# Substitutions in a minibinder against a Burkholderiales pilus assembly protein

The target was a pilus assembly protein from Burkholderiales.

Target sequence: MNWRMPKSLAALALCASMWAQCVHASVVITGTRVIFPGENREVTVRLLNDGTTPALVQAWIDTGNEKQSPEQIAVPFALTPSMFRLDPGKGQSLRMLYTGEPLPADRESLFWLNVLEVPPKAEGNDDANRIQLAFRTRIKVMYRPAGLPGSAATAADHLRWQIVPQQGGQGVALKAANAGPYVVNLGAIELDADGRKYTLQPGFVRPQDSATFPVEGLGAVPAHAAVEYSAIDDWGAIKPPKKNNIGDKPHD

Starting minibinder sequence: MKIDLNGSLVDRGKPLPIIADEFIREKGKPFLELDVRSDNPDIEYTAVFFSDSEELLEKIFKKLQ

A model of the two together, with the target as the first chain:
């Protein structure tokens, strides 16, 4: 996940000063992820407008594939309602229905819920020089088949970690391999390499897959390394960190 | 570049495009899309700026780089 710090620039003070001080949506999702149990046909997601103005809200689900056109996105879910007005202080429940197209039975499938908040157009204002601002909030949806081995709560404990050279570039990356059936969500990752600490970008590892996390400022594979990492649980809480030594491979 | 003055803020029923590298959409209305800070790394926020003025959006884009 790439994260950008907004920059305060005097030349855009009229437009940009509001952004530096007040950048968050007035329509909020009342959770940080959705768990969809495979035995359920439907789950509910609650939205709230905790702002002071009405909003037009549009909601949809995607697969994380940014190359698909929005018209060609096919997911095995339907949302109701998918477009609605939400007045200040009001809530709206979204019903997410599994439509039955087959998904793997042996692992979680990962999708994203998108909620776009569009403010109302100002009355009588057709000024073409105005800037209009909308906010999109995007959270993960984990479709969890019944009967998966282990638990989501312990899935991160079984990650295997390696330091690998970066492909096509200089430096190294930290690779996490997830042989288990659950998505592992990581809120914090820190590498201790030869006594120096490096903070990595957070992220996730899909089931039965791996992910790499570049280590900025580390040019070569260290002699000694350990990773300290914190998973995010089903309720969005960052768990106490775990620490693993890296490079303790069997010599057998 | 083409600017469409008749477009809605979003085409109803369509997701917003990623416009950080692109100021033209199918209807020609320019957008500027930026990641927004979040307290939880599992929540992604995006601020989408719409304007009929491509010049204004380009100035914002350059100032925020």
């Amino acid at each position: 996940m790439n994260w950008r710090m907004p920059k305060s620039l005097a030349a855009l003070a009229l437009c940009a000063s509001m952004w530096a001080q007040c950048v968050h949506a007035s329509v909020v999702i009342t959770g940080t992820r959705v768990i969809f149990p495979g035995e359920n046909r439907e789950v509910t997601v609650r939205l709230l407008n905790d702002g002071t103005t009405p909003a037009l809200v549009q909601a949809w689900i995607d697969t994380g594939n940014e190359k698909q056109s929005p018209e060609q996105i096919a997911v095995p879910f339907a949302l109701t309602p998918s477009m609605f007005r939400l007045d200040p202080g009001k809530g709206q429940s979204l019903r997410m229905l599994y439509t039955g197209e087959p998904l793997p039975a042996d692992r979680e499938s990962l999708f994203w819920l998108n909620v776009l908040e569009v403010p109302p157009k100002a009355e009588g204002n057709d000024d073409a020089n105005r800037i209009q601002l909308a906010f999109r909030t995007r959270i993960k949806v984990m479709y969890r088949p019944a009967g998966l081995p282990g638990s989501a709560a312990t899935a991160a404990d079984h990650l295997r970690w390696q330091i690998v050279p970066q492909q096509g570039g200089q430096g190294v990356a930290l690779k996490a391999a997830n042989a288990g059936p659950y998505v592992v969500n990581l809120g914090a990752i820190e590498l201790d390499a030869d006594g120096r600490k490096y903070t990595l970008q957070p992220g996730f590892v899909r089931p039965q897959d791996s992910a790499t996390f570049p280590v900025e400022g580390l040019g070569a594979v260290p002699a000694h390394a350990a990773v300290e990492y914190s998973a995010i649980d089903d309720w969005g809480a960052i768990k106490p960190p775990k620490k693993n030594n890296i490079g303790d491979k069997p010599h057998d | 570049m083409k600017i469409d003055l008749n477009g809605s803020l979003v085409d109803r029923g369509k997701p917003l495009p990623i416009i950080a590298d692109e100021f033209i959409r199918e209807k020609g209305k320019p957008f500027l899309e930026l990641d927004v800070r979040s307290d939880n790394p599992d929540i992604e926020y995006t601020a989408v700026f719409f304007s009929d003025s491509e010049e204004l959006l380009e100035k914002i884009f350059k100032k925020l780089q």

All structures and binding outcomes described here were computed predictions, and none was measured in the laboratory.

1. Substituting P to I at position 15 of the binder left predicted binding about the same, and the starting design remained the current lead. Neither residue kept steady contact with the target from this site in the third strand. The pose shifted and binder F23 met target V118, but the rearrangement brought no evident benefit.

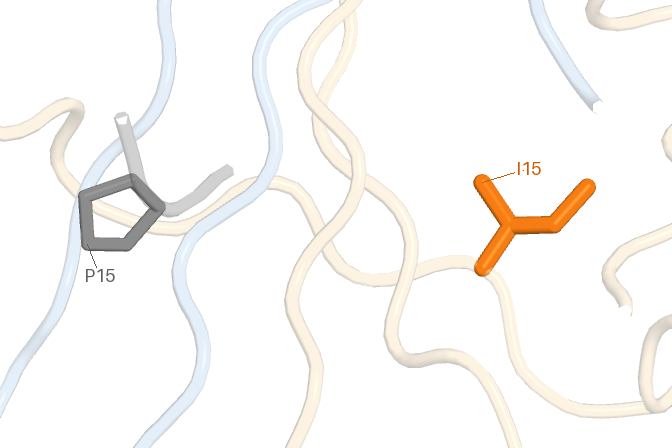
P to I at position 15, with the old binder laid onto the new pose, the old side chain gray and the new one orange; no target residue (blue in close-ups) is near enough to draw. Throughout, dashed lines are the polar contacts of just the one model drawn; the text follows the consensus of the predictions, so the two can differ.

2. With V to Y at position 48, the design came out ahead in the prediction and became the current lead. The valine, in the binder's sixth strand, had offered only backbone hydrogen bonding to target A134. Tyrosine kept that pairing and laid its ring against target L116 and A134, so it probably covered nonpolar surface that valine could not reach. The pose also moved, bringing binder P17 against target W60 and L116, and the backbone of binder I18 into a hydrogen bond with target Q58.

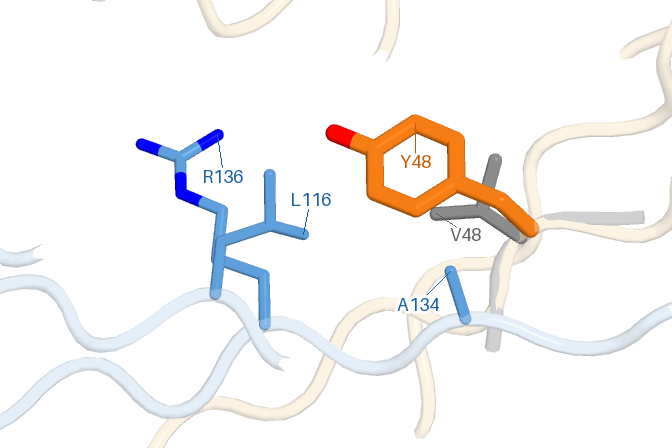
V to Y at position 48, beside target L116, A134 and R136.

3. The substitution of I to L at position 3 scored about level with the current lead and was not kept. In this pose, neither isomer engaged the target steadily from the first strand. Elsewhere, binder I24 reached target V118, while binder I18 and I19 lost contacts, with little net effect.

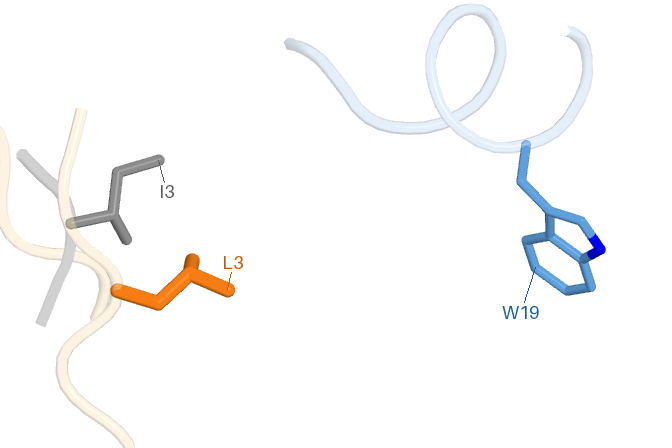
I to L at position 3, shown with target W19.

4. Changing E to F at position 26 made no real difference to the prediction, and the current lead stood. This loop site had no steady target contact with either residue, so the new ring apparently had nothing to cover. As the pose shifted, the contacts that binder P17 and I18 had gained in trial 2 disappeared, suggesting that they had not been the main source of that gain.

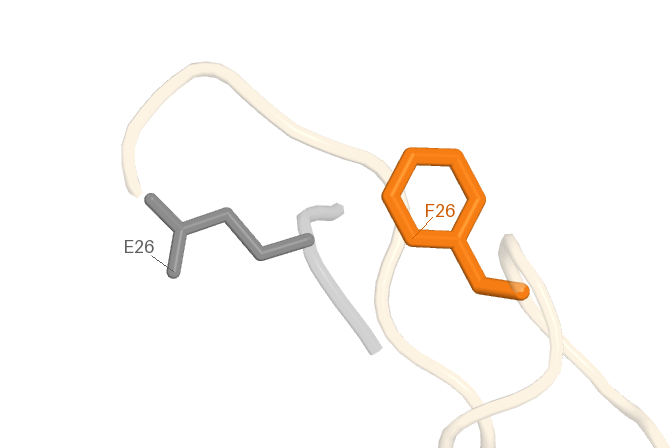
E to F at position 26, with the old binder laid onto the new pose and no target residue close enough to draw.

5. The variant with F to V at position 49 was predicted to bind better, and V49 joined Y48 in the current lead. From the sixth strand, phenylalanine had touched target W19, I131 and L133, whereas valine retained only L133. In the shifted pose, binder I3 met target V23 and binder I24 met target V118, while binder I18 and P41 let go of target Q58 and I232, respectively. The smaller side chain may have let the binder settle more comfortably, and its branching suits a strand, but the local contacts alone did not explain the gain.

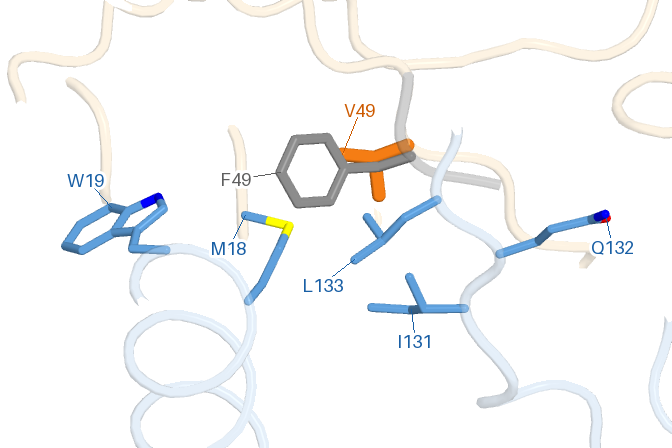
F to V at position 49, among target M18, W19, I131, Q132 and L133.

6. A change of I to T at position 24 was expected neither to help nor to hurt, and isoleucine stayed. Threonine gave up the contact between this fourth-strand site and target V118, and binder Y48 lost a hydrogen bond to target R136. Meanwhile, binder P41 and D42 came against target I232 and N185, respectively. The lost contacts were presumably minor or offset by these.

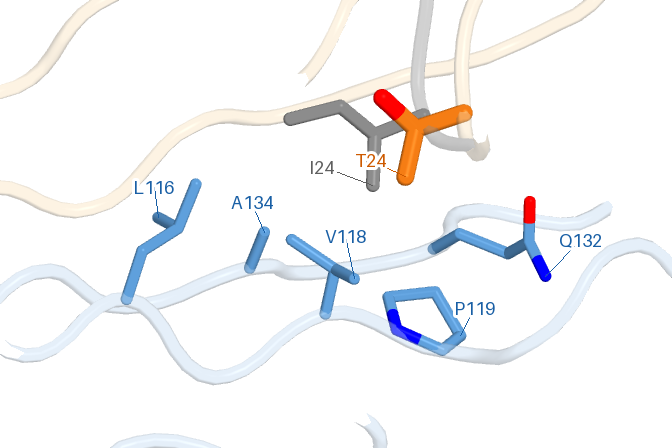
I to T at position 24, with target L116, V118, P119, Q132 and A134.

7. With F to Y at position 23, the prediction was essentially unchanged, and the substitution was dropped. Both rings rested against target L56 from the fourth strand, and the added hydroxyl found no steady partner on the target.

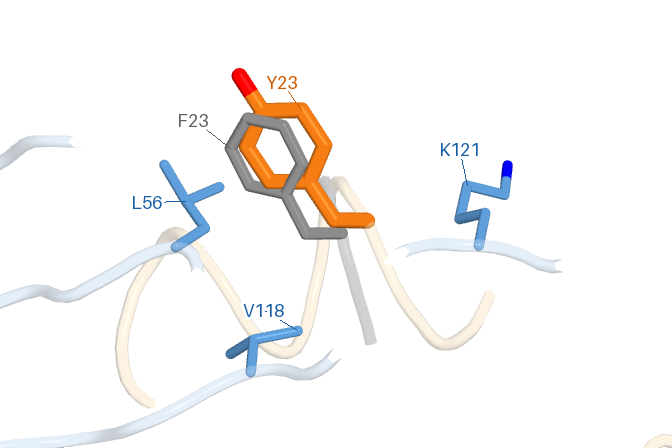
F to Y at position 23, near target L56, V118 and K121.

8. Substituting D to I at position 11 gave a design that scored above the current lead and replaced it. Aspartate had made no steady target contact from the second strand, but isoleucine lay against target F135. An aromatic face generally suits a hydrocarbon neighbour better than a carboxylate, which is costly to strip of water, and this probably contributed. The pose changed too: binder M1 paired its backbone with target V23 and touched target F135, and binder R12 formed a salt bridge with target D50. Binder I3, F23 and I24 lost contacts.

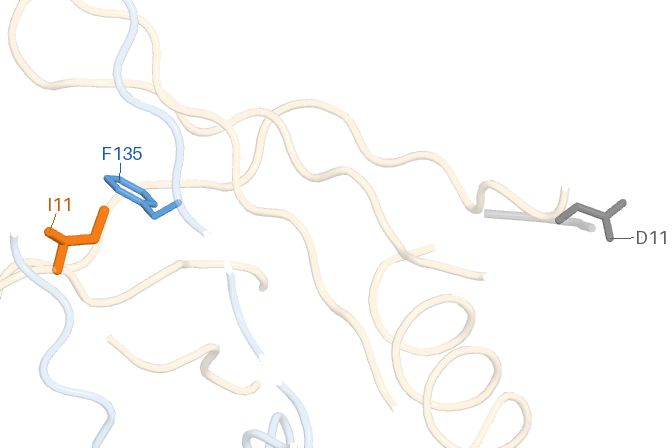
D to I at position 11, beside target F135, with the old binder laid onto the new pose.

9. The substitution of E to D at position 44 came out about even and was not carried forward. Both acids, in the sixth strand, paired through the backbone with target R138 and formed a salt bridge to it. The pose shifted and aspartate sat near the like charge of target E66, yet either chain length seemed adequate for the arginine.

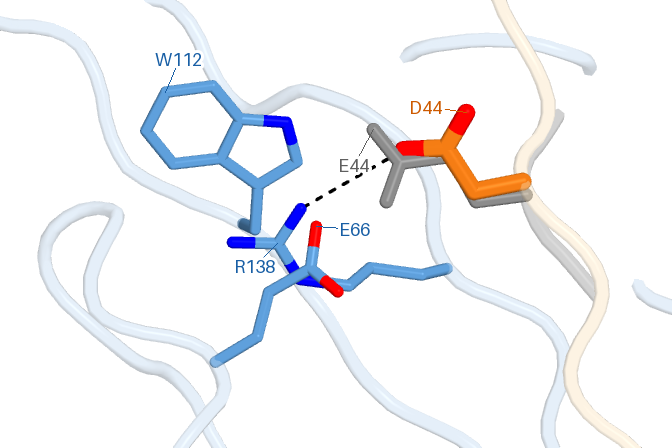
E to D at position 44, with target E66, W112 and R138.

10. Changing Y to F at position 48 left predicted binding much as it was, so tyrosine remained. Phenylalanine preserved the backbone pairing with target A134 and the ring contacts with target L116 and A134, and it also leaned on target R136. The advantage over valine in trial 2 therefore seemed to come from the ring, with the hydroxyl adding little.

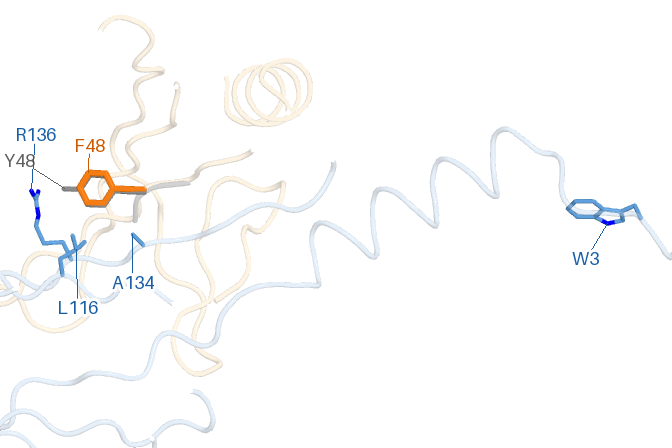
Y to F at position 48, among target W3, L116, A134 and R136.

11. The design with N to I at position 40 scored alongside the current lead and did not displace it. Both residues touched target T32 from a binder loop, which suggested little preference there between an amide and a hydrocarbon. Added contacts elsewhere, including binder M1 with target A25, did not translate into a gain.

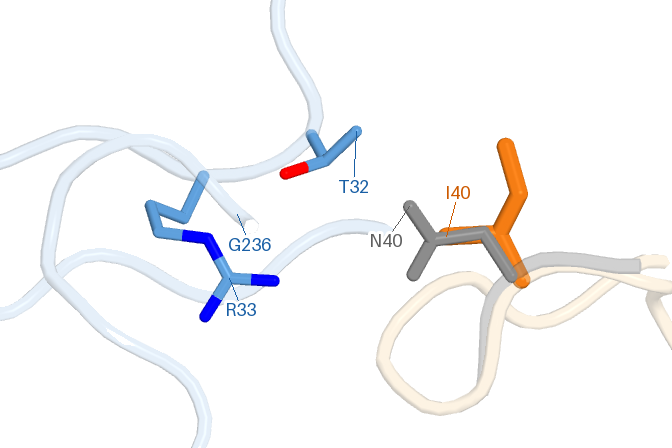
N to I at position 40, near target T32, R33 and G236.

12. With K to I at position 29, the design fell far behind in the prediction, and lysine was retained. Neither residue held a steady target contact from this loop, so local contacts could not account for the drop. The pose shifted, however: binder M1 lost its backbone pairing with target V23, and both M1 and I11 of the binder left target F135. New contacts from binder F23 and A47 evidently did not compensate, and binder E44 approached the like charge of target E66. The harm probably came through this rearrangement, although its cause was unclear.

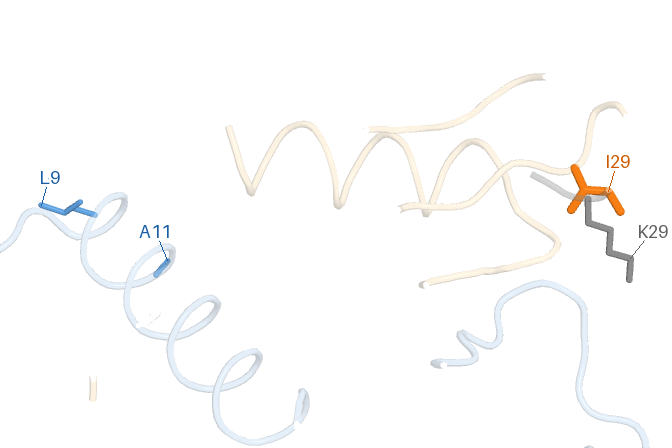
K to I at position 29, shown with target L9 and A11.

13. Substituting F to H at position 50 had no appreciable effect on the prediction, and the current lead was unchanged. Each residue joined the sixth strand to target Q132 through backbone hydrogen bonding, which plausibly explained why a more polar ring was tolerated. Binder S51 gained a hydrogen bond to the backbone of target A128, while binder E44 drew near target E66.

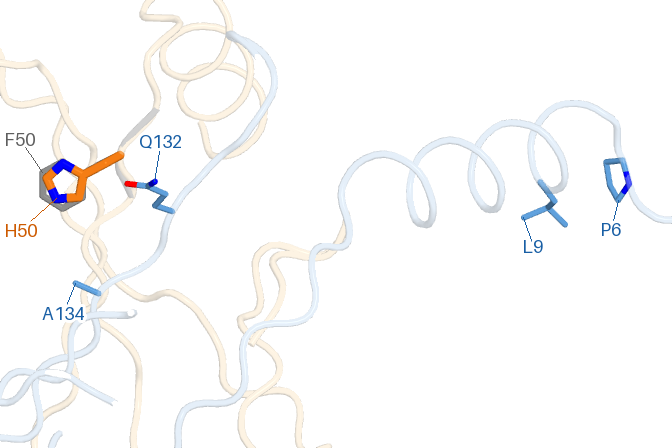
F to H at position 50, with target P6, L9, Q132 and A134.

14. The variant with T to W at position 46 was predicted to bind about as well as the current lead and was set aside. Threonine, in the sixth strand, had engaged target R136 through backbone pairing, side-chain hydrogen bonding and packing. Tryptophan lost the side-chain bond but kept the rest and reached target E66. Binder D21 and E33 also formed salt bridges with target K67, while binder N40 left target T32. These exchanges appeared roughly to cancel.

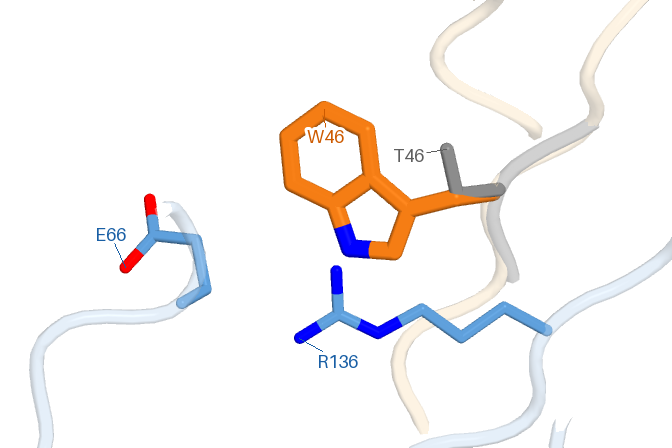
T to W at position 46, beside target E66 and R136.

15. A change of I to V at position 11 came out level in the prediction, and isoleucine was kept. Valine still reached target F135 despite being shorter. Together with trial 8, this suggested that nonpolar character mattered more here than exact size.

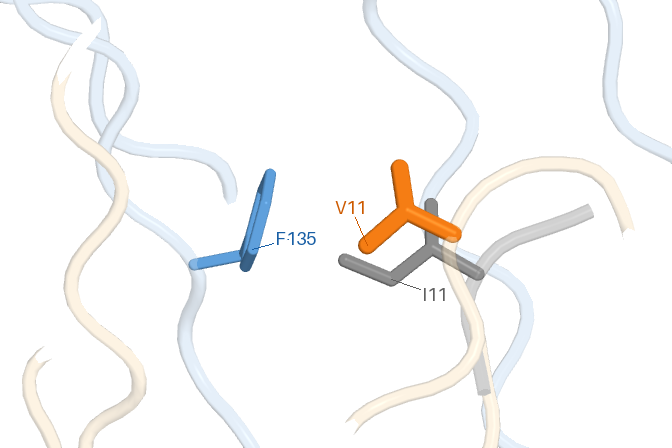
I to V at position 11, next to target F135.

16. The substitution of I to L at position 3, now made alongside I11, Y48 and V49, scored above the current lead and was adopted. Isoleucine had only grazed target L133 from the first strand, and leucine brushed both I131 and L133 of the target, while the salt bridge from binder R12 to target D50 was lost. Leucine's shape may have fitted this nonpolar patch better, though such faint contacts were a thin explanation. The same substitution had been neutral in trial 3, so its value apparently depended on the intervening changes in sequence and pose.

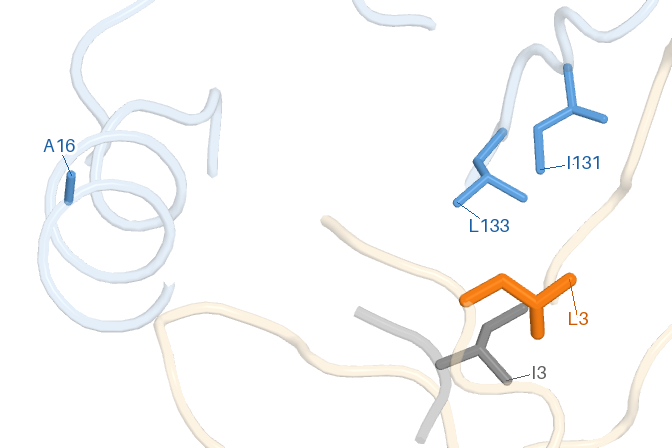
I to L at position 3, with target A16, I131 and L133.

The best design overall combined I to L at position 3, D to I at position 11, V to Y at position 48 and F to V at position 49. It came out far ahead of the starting design in the prediction, and its interface was modelled with confidence.

Final sequence: MKLDLNGSLVIRGKPLPIIADEFIREKGKPFLELDVRSDNPDIEYTAYVFSDSEELLEKIFKKLQ

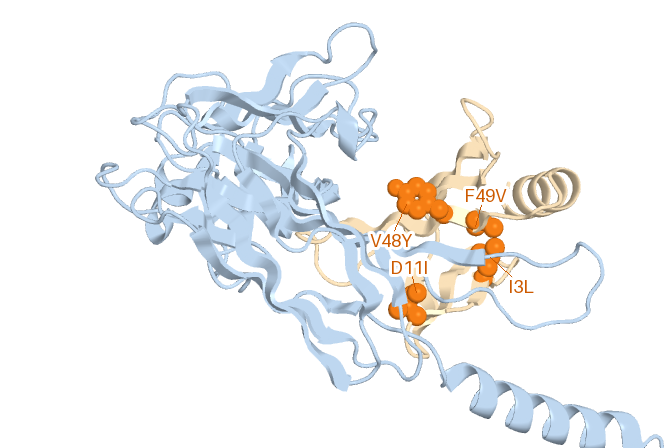
The whole final complex, with the target pale blue, the binder pale orange and the side chains that differ from the start as orange spheres.

Against this target, the predictions favored a binder strand paired along a target strand, with binder positions 44, 46, 48 and 50 bonded through the backbone to target R138, R136, A134 and Q132, respectively. On that binder strand, they preferred an aromatic ring at 48, over target L116 and A134, and valine rather than phenylalanine at 49, beside target I131 and L133. Either acid served at 44, while 46 accepted threonine or tryptophan and 50 accepted phenylalanine or histidine.

They also favored nonpolar cover for target F135, supplied by binder M1, L9, Y45 and isoleucine or valine at 11, with leucine preferred at 3 once the other substitutions were present. In the loop before the paired strand, binder P41 and I43 lay against the target, and binder D42 formed salt bridges with target R33 and K140, although these positions were never varied.

The predictions argued against aspartate at binder position 11 and, strongly, against isoleucine in place of lysine at 29, even though that site had no steady target contact. They gave no reward for adding hydrophobic side chains at 15 or 26, where no target surface lay within reach.